Engineer: Which surface does this nanobody cover on the target, a DUF2642 domain-containing protein from Bacillus?

Target: MSNEQVNLFSIIDAYVYQSFSSIIGEMVVVQTTQGSLRGVLKTVMPDHLVVEISNRPFYIRTTEVVWVSPE

Starting nanobody: DVQLVESGGGSVQAGGSLRLSCAASGKTSSIWAMGWFRQAPGKEREGVAAGLTSSGSTYYADSVKGRFTVSLDNAENTVYLQMNSLKPEDTALYYCAATSAIIVPRHIFANYDYWGQGTQVTVSS

Computed backbone of the complex, before any changes:
């Protein structure tokens, strides 16, 4: 029942995933389809990012990410 | 930061070809993608073609696929646009653009930070 439901590499381009991972720990702006966030990039997973803003984690699905830029 | 200078624009008859060039200078090591945009009079600027500097992957607007080819020469910090089978609808001011943002490919034409002044392409019927 479960094997077809988890293909994490089909959610995000592997090259983009590696590029986002290379800036973990940096202050970033993340543009999403719903607006932008500014904070520290804490976690990069194939299906989501975690951005910490004022010590609070914000979970962003990678399908909603347009771009990420380090400051 | 980064300065972009386009060249190669001009006038050509339908069916003809032109090759645009864009030389980047300054802090070019931070560039994630370079590409070409165009704007016809009275229309919004639209993405045409783009390439990623590290992987060499290229992306095209549907209206130009099969006719236009973007290429990057990282040693010369230069992006090219080979435009074949030109149509009057391709008439526009063509801009070179570059970005340091890591842009997800399905949004490859979003958020370019650096822009050239543009080079005119005119295709007569």
């Amino acid at each position: 029942m479960s094997n077809e439901q988890v293909n994490l590499f089909s959610i995000i381009d592997a090259y983009v995933y590696q590029s986002f991972s290379s800036i973990i720990g940096e202050m970033v702006v993340v543009q999403t389809t719903q607006g932008s966030l500014r904070g520290v990039l804490k976690t990069v997973m194939p299906d989501h990012l975690v951005v910490e803003i004022s010590n609070r984690p914000f979970y962003i699905r990678t399908t909603e990410v347009v771009w990420v830029s380090p400051e | 930061d980064v300065q972009l200078v386009e060249s190669g624009g001009g006038s050509v008859q339908a069916g003809g070809s032109l090759r645009l060039s864009c030389a980047a200078s300054g802090k070019t090591s931070s560039i994630w993608a370079m590409g070409w945009f165009r704007q016809a009079p009275g229309k919004e600027r639209e993405g045409v073609a783009a390439g990623l500097t590290s992987s060499g992957s290229t992306y095209y607007a549907d209206s130009v696929k099969g006719r236009f080819t973007v290429s990057l020469d990282n040693a010369e910090n230069t992006v090219y646009l080979q435009m074949n089978s030109l149509k009057p609808e391709d008439t526009a001011l063509y801009y070179c653009a570059a970005t340091s943002a890591i842009i997800v490919p399905r949004h490859i034409f979003a958020n370019y930070d650096y822009w050239g002044q543009g080079t005119q392409v005119t295709v007569s019927s």

Analyst: A largely hydrophobic patch where a helix meets a strand. Numbering each chain sequentially, the binder's CDR1 and CDR2 gather around target Tyr15 on the helix, while CDR3 runs along target Val66 to Val68. All structures and rankings here are computed, not measured.

Engineer: Take S55N/V104L in the binder. Ser55 touches target Tyr15; Val104 packs against target Val65 and Val66 and pairs backbones with Val66.

Analyst: This step is predicted to be neutral and isn't kept. Asn55 still touches Tyr15. Leu104 retains the backbone bond and Val65, trading Val66 packing for target Val16 and Phe20, perhaps an even exchange.

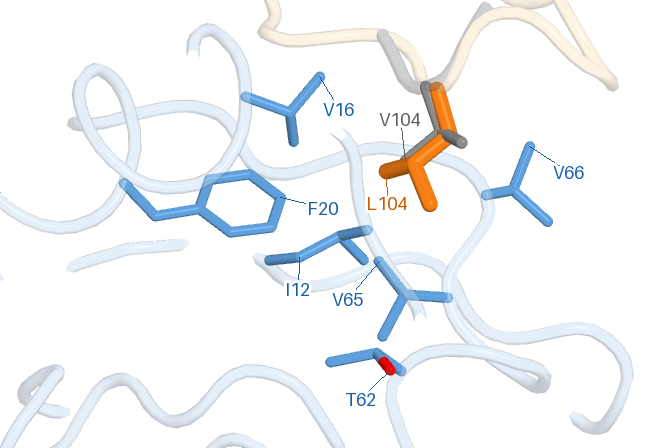
V104L near target Val16, Phe20, Val65 and Val66, with the old side chain gray, the new orange and the target blue. Each close-up shows one of several predicted models, with close polar atoms joined by dashes; some don't hold up in repeat predictions, and the text doesn't count them.

Engineer: What about A101R? Ala101 rests on target Trp67.

Analyst: It ranks better and becomes the working design. Arg101 stays on Trp67, and binder Asn111 gains a hydrogen bond to that residue. A long, positive side chain plausibly suits the electron-rich ring.

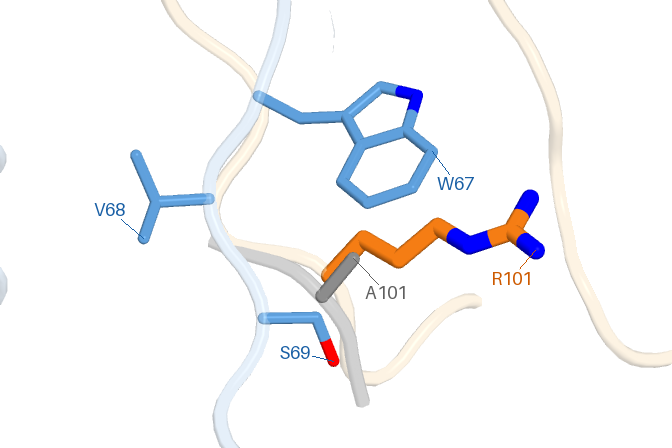
A101R beside target Trp67, Val68 and Ser69.

Engineer: And S54D, where serine only grazes target Tyr15?

Analyst: It scores far below the working design, with no reliable pose. So light a contact hardly explains that, though burying a charge could be costly.

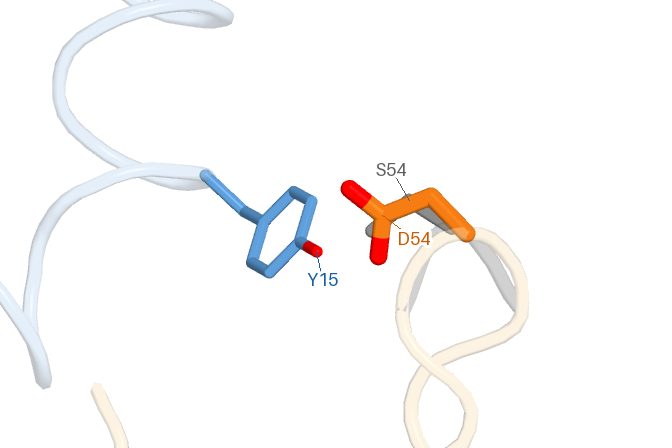
S54D near target Tyr15, overlaid on the earlier pose.

Engineer: Ile103 lies against target Trp67. How does I103G fare?

Analyst: Far worse in the ranking, and the binder can't be placed confidently. Glycine probably both uncovers the ring and loosens CDR3.

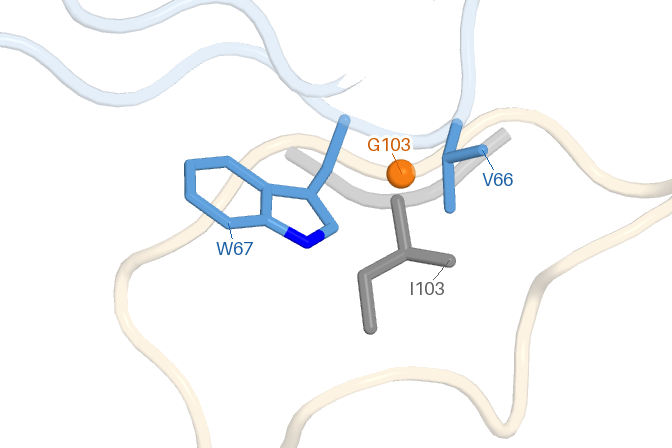
I103G beside target Val66 and Trp67.

Engineer: Consider R106N. Arg106 hydrogen-bonds to target Thr63's backbone.

Analyst: That is predicted to be very harmful, leaving the pose uncertain. Asparagine may be too short to reach that backbone.

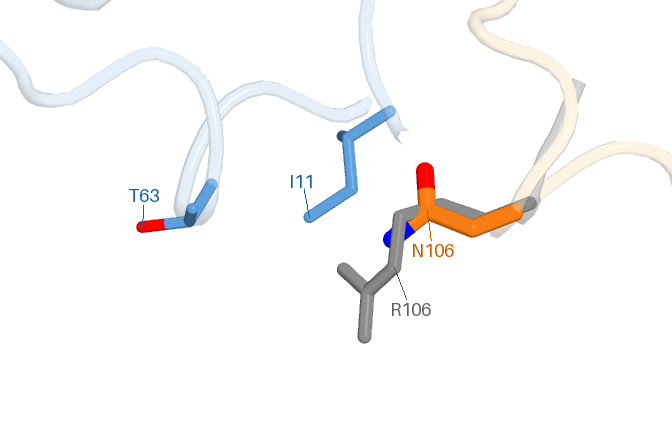
R106N near target Ile11 and Thr63.

Engineer: In CDR1, Trp32 contacts target Tyr15, Val16 and Ser19. What does W32Y do?

Analyst: It comes out ahead in the prediction and is carried forward. Tyr32 touches only Tyr15, and binder Leu52 regains packing there. The smaller ring may let its neighbors settle.

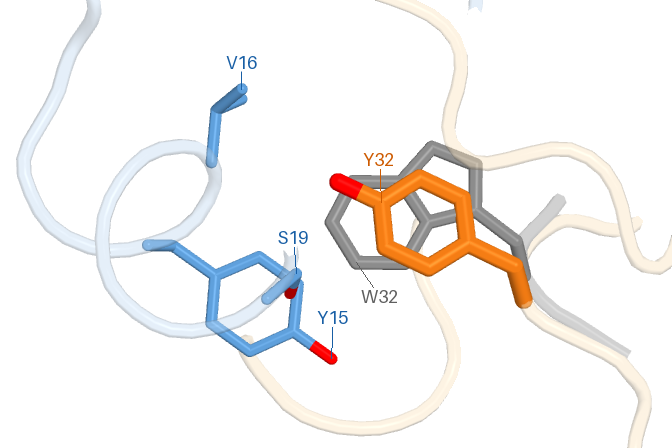
W32Y facing target Tyr15, Val16 and Ser19.

Engineer: Now Y32L/P105N, with Tyr32 on target Tyr15 and Pro105 on target Val16.

Analyst: The pair ranks worse and is dropped. Leu32 finds no stable contact. Asn105 packs on target Asp13 and bonds to its backbone, but binder Asn111 loses target Trp67. Losing either the aromatic ring or proline's rigidity could be responsible.

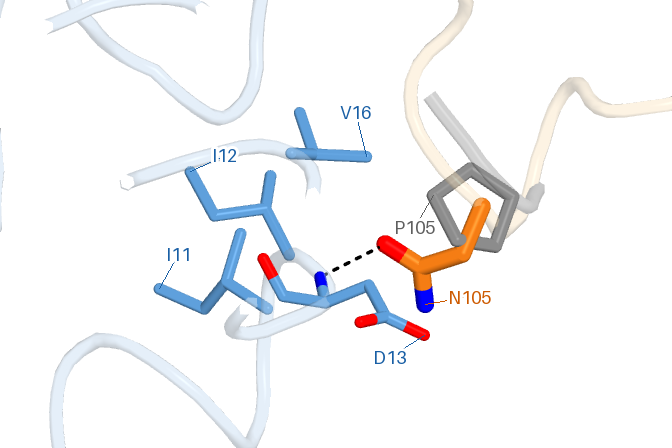
P105N near target Asp13 and Val16.

Engineer: What of I102T/R106S? Ile102 packs against target Ser19 and Phe20 and pairs backbones with Val68. Arg106 touches target Thr63 and bonds to its backbone and Thr62's.

Analyst: Together they fall far behind in the prediction, without a trustworthy pose. Threonine offers less hydrophobic surface and serine less reach; either might be the cause.

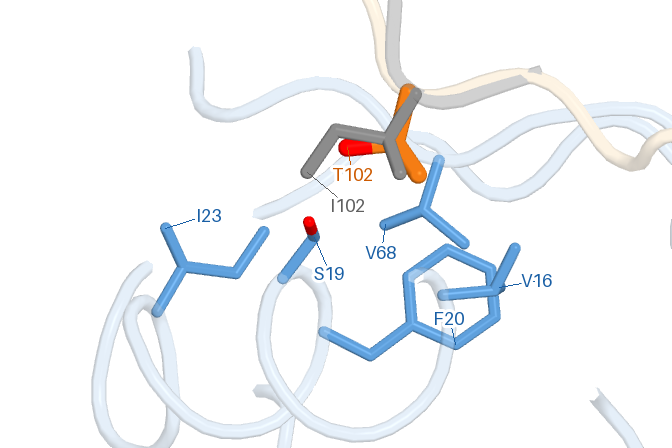
I102T near target Ser19, Phe20 and Val68, overlaid on the earlier pose.

Engineer: Ser54 now packs on target Tyr15 and hydrogen-bonds to it. How is S54D in this setting?

Analyst: It is predicted to be strongly deleterious. Asp54 makes no lasting contact, suggesting that a carboxylate can't replace the small, neutral hydroxyl.

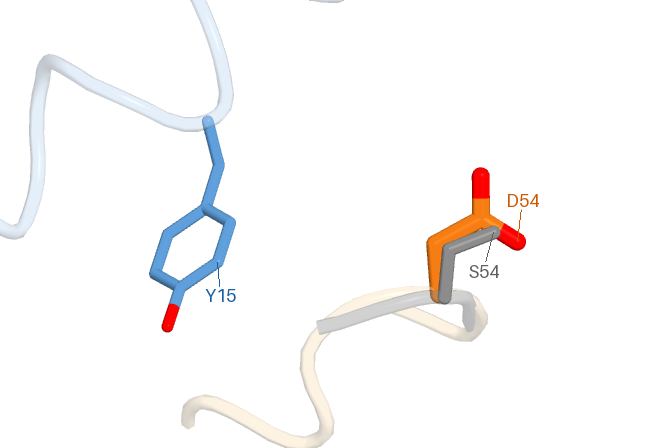
S54D beside target Tyr15.

Engineer: Take I102L alone, at the position touching target Ser19, Phe20 and Val68.

Analyst: It ranks far worse. Leu102 keeps the packing and backbone bond and even adds packing on Val68, so the contacts don't explain it. Isoleucine's branching near the backbone may favor the extended shape needed for strand pairing.

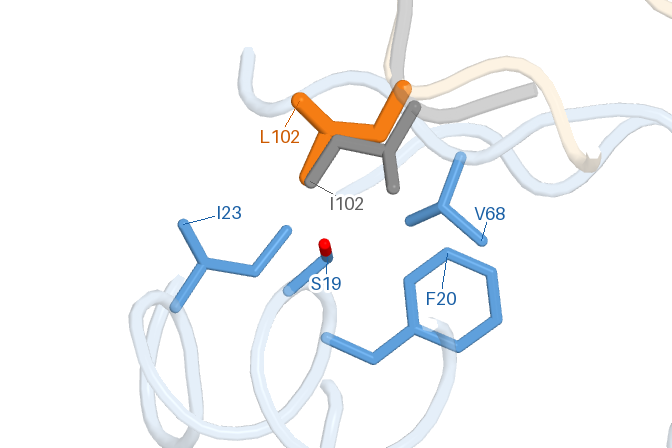
I102L among target Ser19, Phe20, Ile23 and Val68.

Engineer: And S55V/R101K? Ser55 sits on target Tyr15, Arg101 on target Trp67.

Analyst: This scores above the working design and replaces it. Val55 stays on Tyr15 and Lys101 adds target Ser69 to Trp67, although binder Ser54 loses its hydrogen bond. Valine's nonpolar surface or lysine's fit could help; the step doesn't separate them.

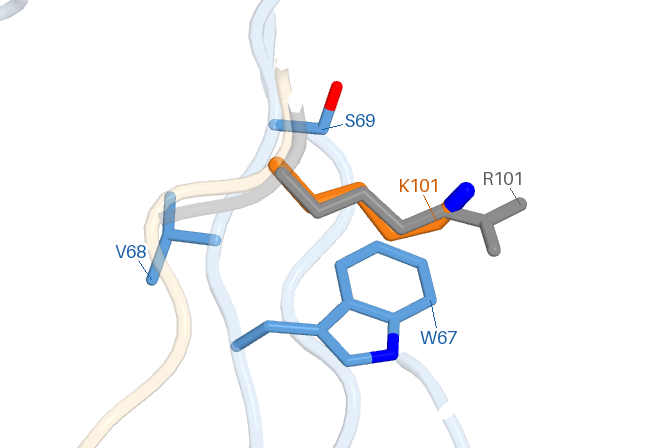
R101K beside target Trp67 and Ser69.

Engineer: Leu52 also leans on target Tyr15. What happens with L52R?

Analyst: The mutation is predicted to be beneficial and joins the working design. Arg52 keeps Tyr15 and forms a salt bridge with target Asp13, while binder Ser54 recovers its hydrogen bond. Arginine likely suits this spot by offering both a stem for packing and a complementary charge.

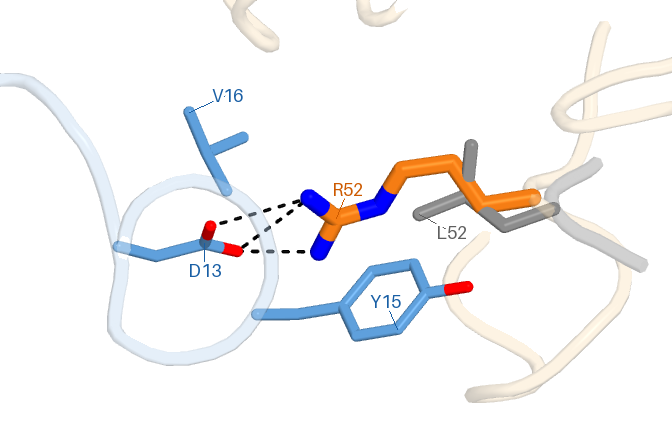
L52R near target Asp13 and Tyr15.

Engineer: How about Y32F, where tyrosine packs against target Tyr15?

Analyst: It is predicted to be harmless, but no gain, so Tyr32 stays. Phe32 makes the same contact, implying that the hydroxyl matters little.

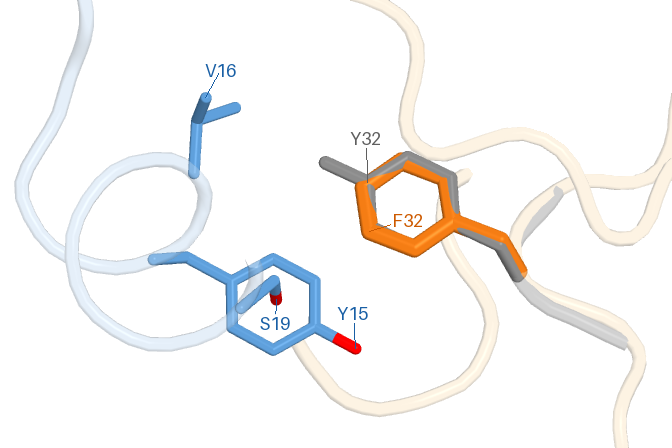
Y32F facing target Tyr15, Val16 and Ser19.

Engineer: With Arg52 nearby, what does S54D do? Ser54 packs on and bonds to target Tyr15.

Analyst: Again it scores far below the working design. Asp54 merely brushes Tyr15 and target Ser19, and binder Tyr32 and Arg52 lose their Tyr15 packing. The charge seems to unsettle the whole cluster.

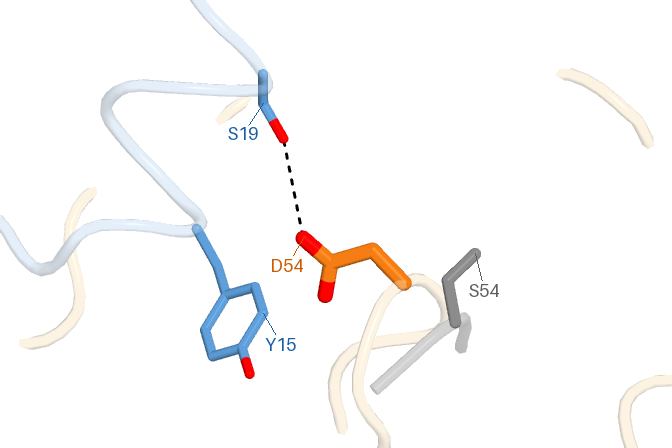
S54D near target Tyr15 and Ser19.

Engineer: Consider V104P. Val104 contacts target Ile12, Val65 and Val66, pairing backbones with Val66.

Analyst: That is predicted to be severely harmful, and no dependable pose emerges. Proline lacks a backbone NH, so it probably breaks the pairing that leucine preserved.

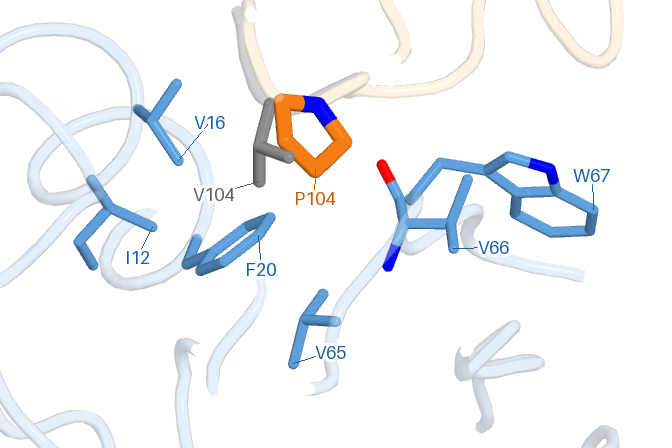
V104P near target Ile12, Val65 and Val66, overlaid on the earlier pose.

Engineer: And Y32W/P105G? Tyr32 rests on target Tyr15; Pro105 just skims target Asp13 and Val16.

Analyst: They come out behind in the prediction. Trp32 touches Tyr15 and Val16 and bonds to target Ser19, binder Ile102 reaches target Ile23, and Gly105 has no consistent contact. Tryptophan trailed tyrosine earlier, and glycine may also slacken the loop.

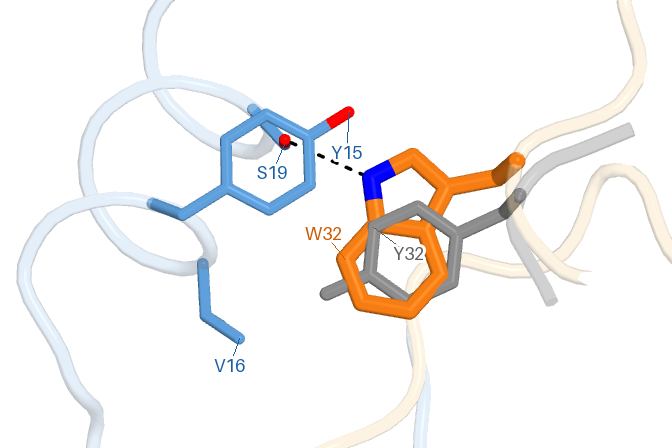
Y32W beside target Tyr15, Val16 and Ser19.

Engineer: What about V55F/I102W? Val55 touches target Tyr15; Ile102 meets target Ser19, Phe20 and Val68.

Analyst: The pair ranks far worse, with no credible placement. Tryptophan may overfill a site where even leucine fared badly, though Phe55 could contribute.

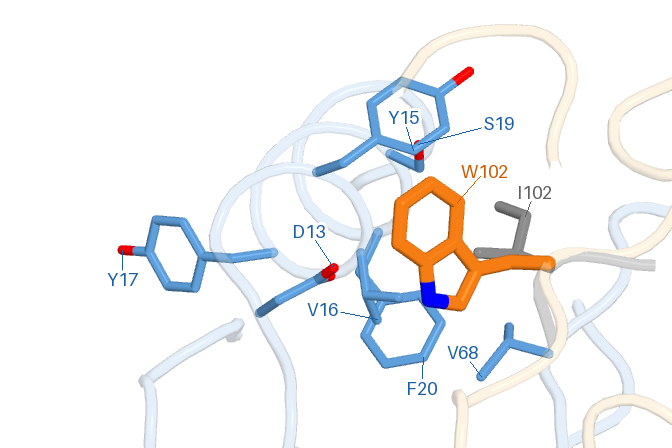
I102W near target Ser19, Phe20 and Val68, overlaid on the earlier pose.

Engineer: Take K101Y/I102Q. Lys101 contacts target Trp67 and Ser69, and Ile102 holds the same three partners.

Analyst: It lands far behind in the prediction, its pose unresolved. Glutamine would put a polar amide against Phe20 and tyrosine removes a positive charge by Trp67; their shares are unknown.

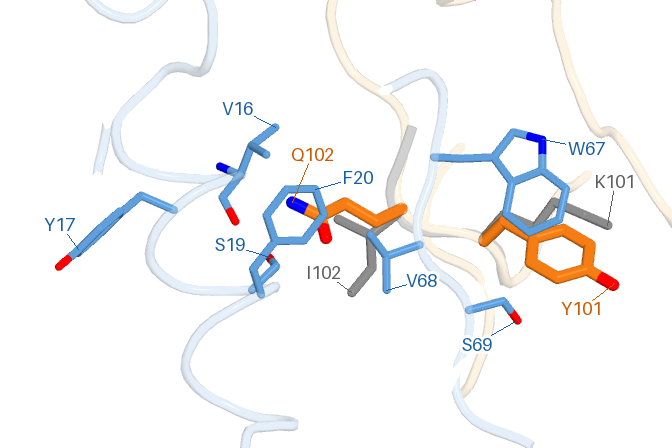
K101Y/I102Q near target Phe20, Trp67 and Ser69, overlaid on the earlier pose.

Engineer: Which design leads overall?

Analyst: The one carrying W32Y/L52R/S55V/A101K. It ranks far better than the start and has a confidently predicted interface.

Final nanobody: DVQLVESGGGSVQAGGSLRLSCAASGKTSSIYAMGWFRQAPGKEREGVAAGRTSVGSTYYADSVKGRFTVSLDNAENTVYLQMNSLKPEDTALYYCAATSKIIVPRHIFANYDYWGQGTQVTVSS

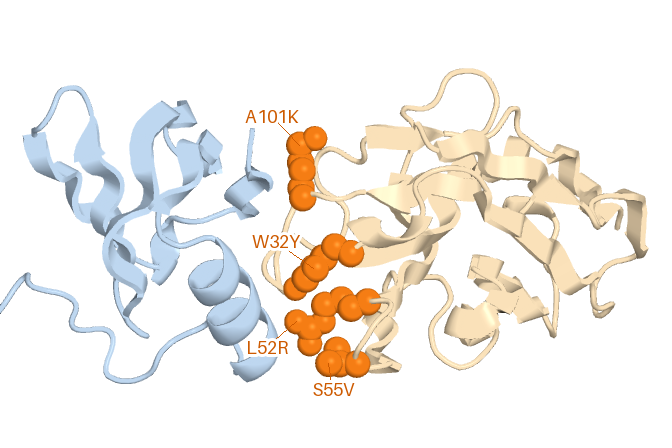
The final complex, target pale blue and binder pale orange, with changed side chains as orange spheres.

Engineer: So what does this target want from a binder?

Analyst: The predictions favor a CDR3 that pairs with the target's strand through binder Ile102 and Val104. Keep isoleucine at 102 against target Phe20, Ile103 on target Trp67, and a hydrophobic residue with a backbone NH at 104. They also favor a long, positive side chain at 101 and Arg106 reaching target Thr63's backbone.

Around target Tyr15, they favor tyrosine or phenylalanine at binder position 32, serine at 54, and arginine at 52 to bridge to target Asp13. Valine at 55 helped only as part of a pair with Lys101.

Avoid aspartate at 54, glycine at 103, proline at 104, shortening Arg106, and replacing Ile102, even with leucine. Pro105 looks worth keeping too, although it was never changed alone.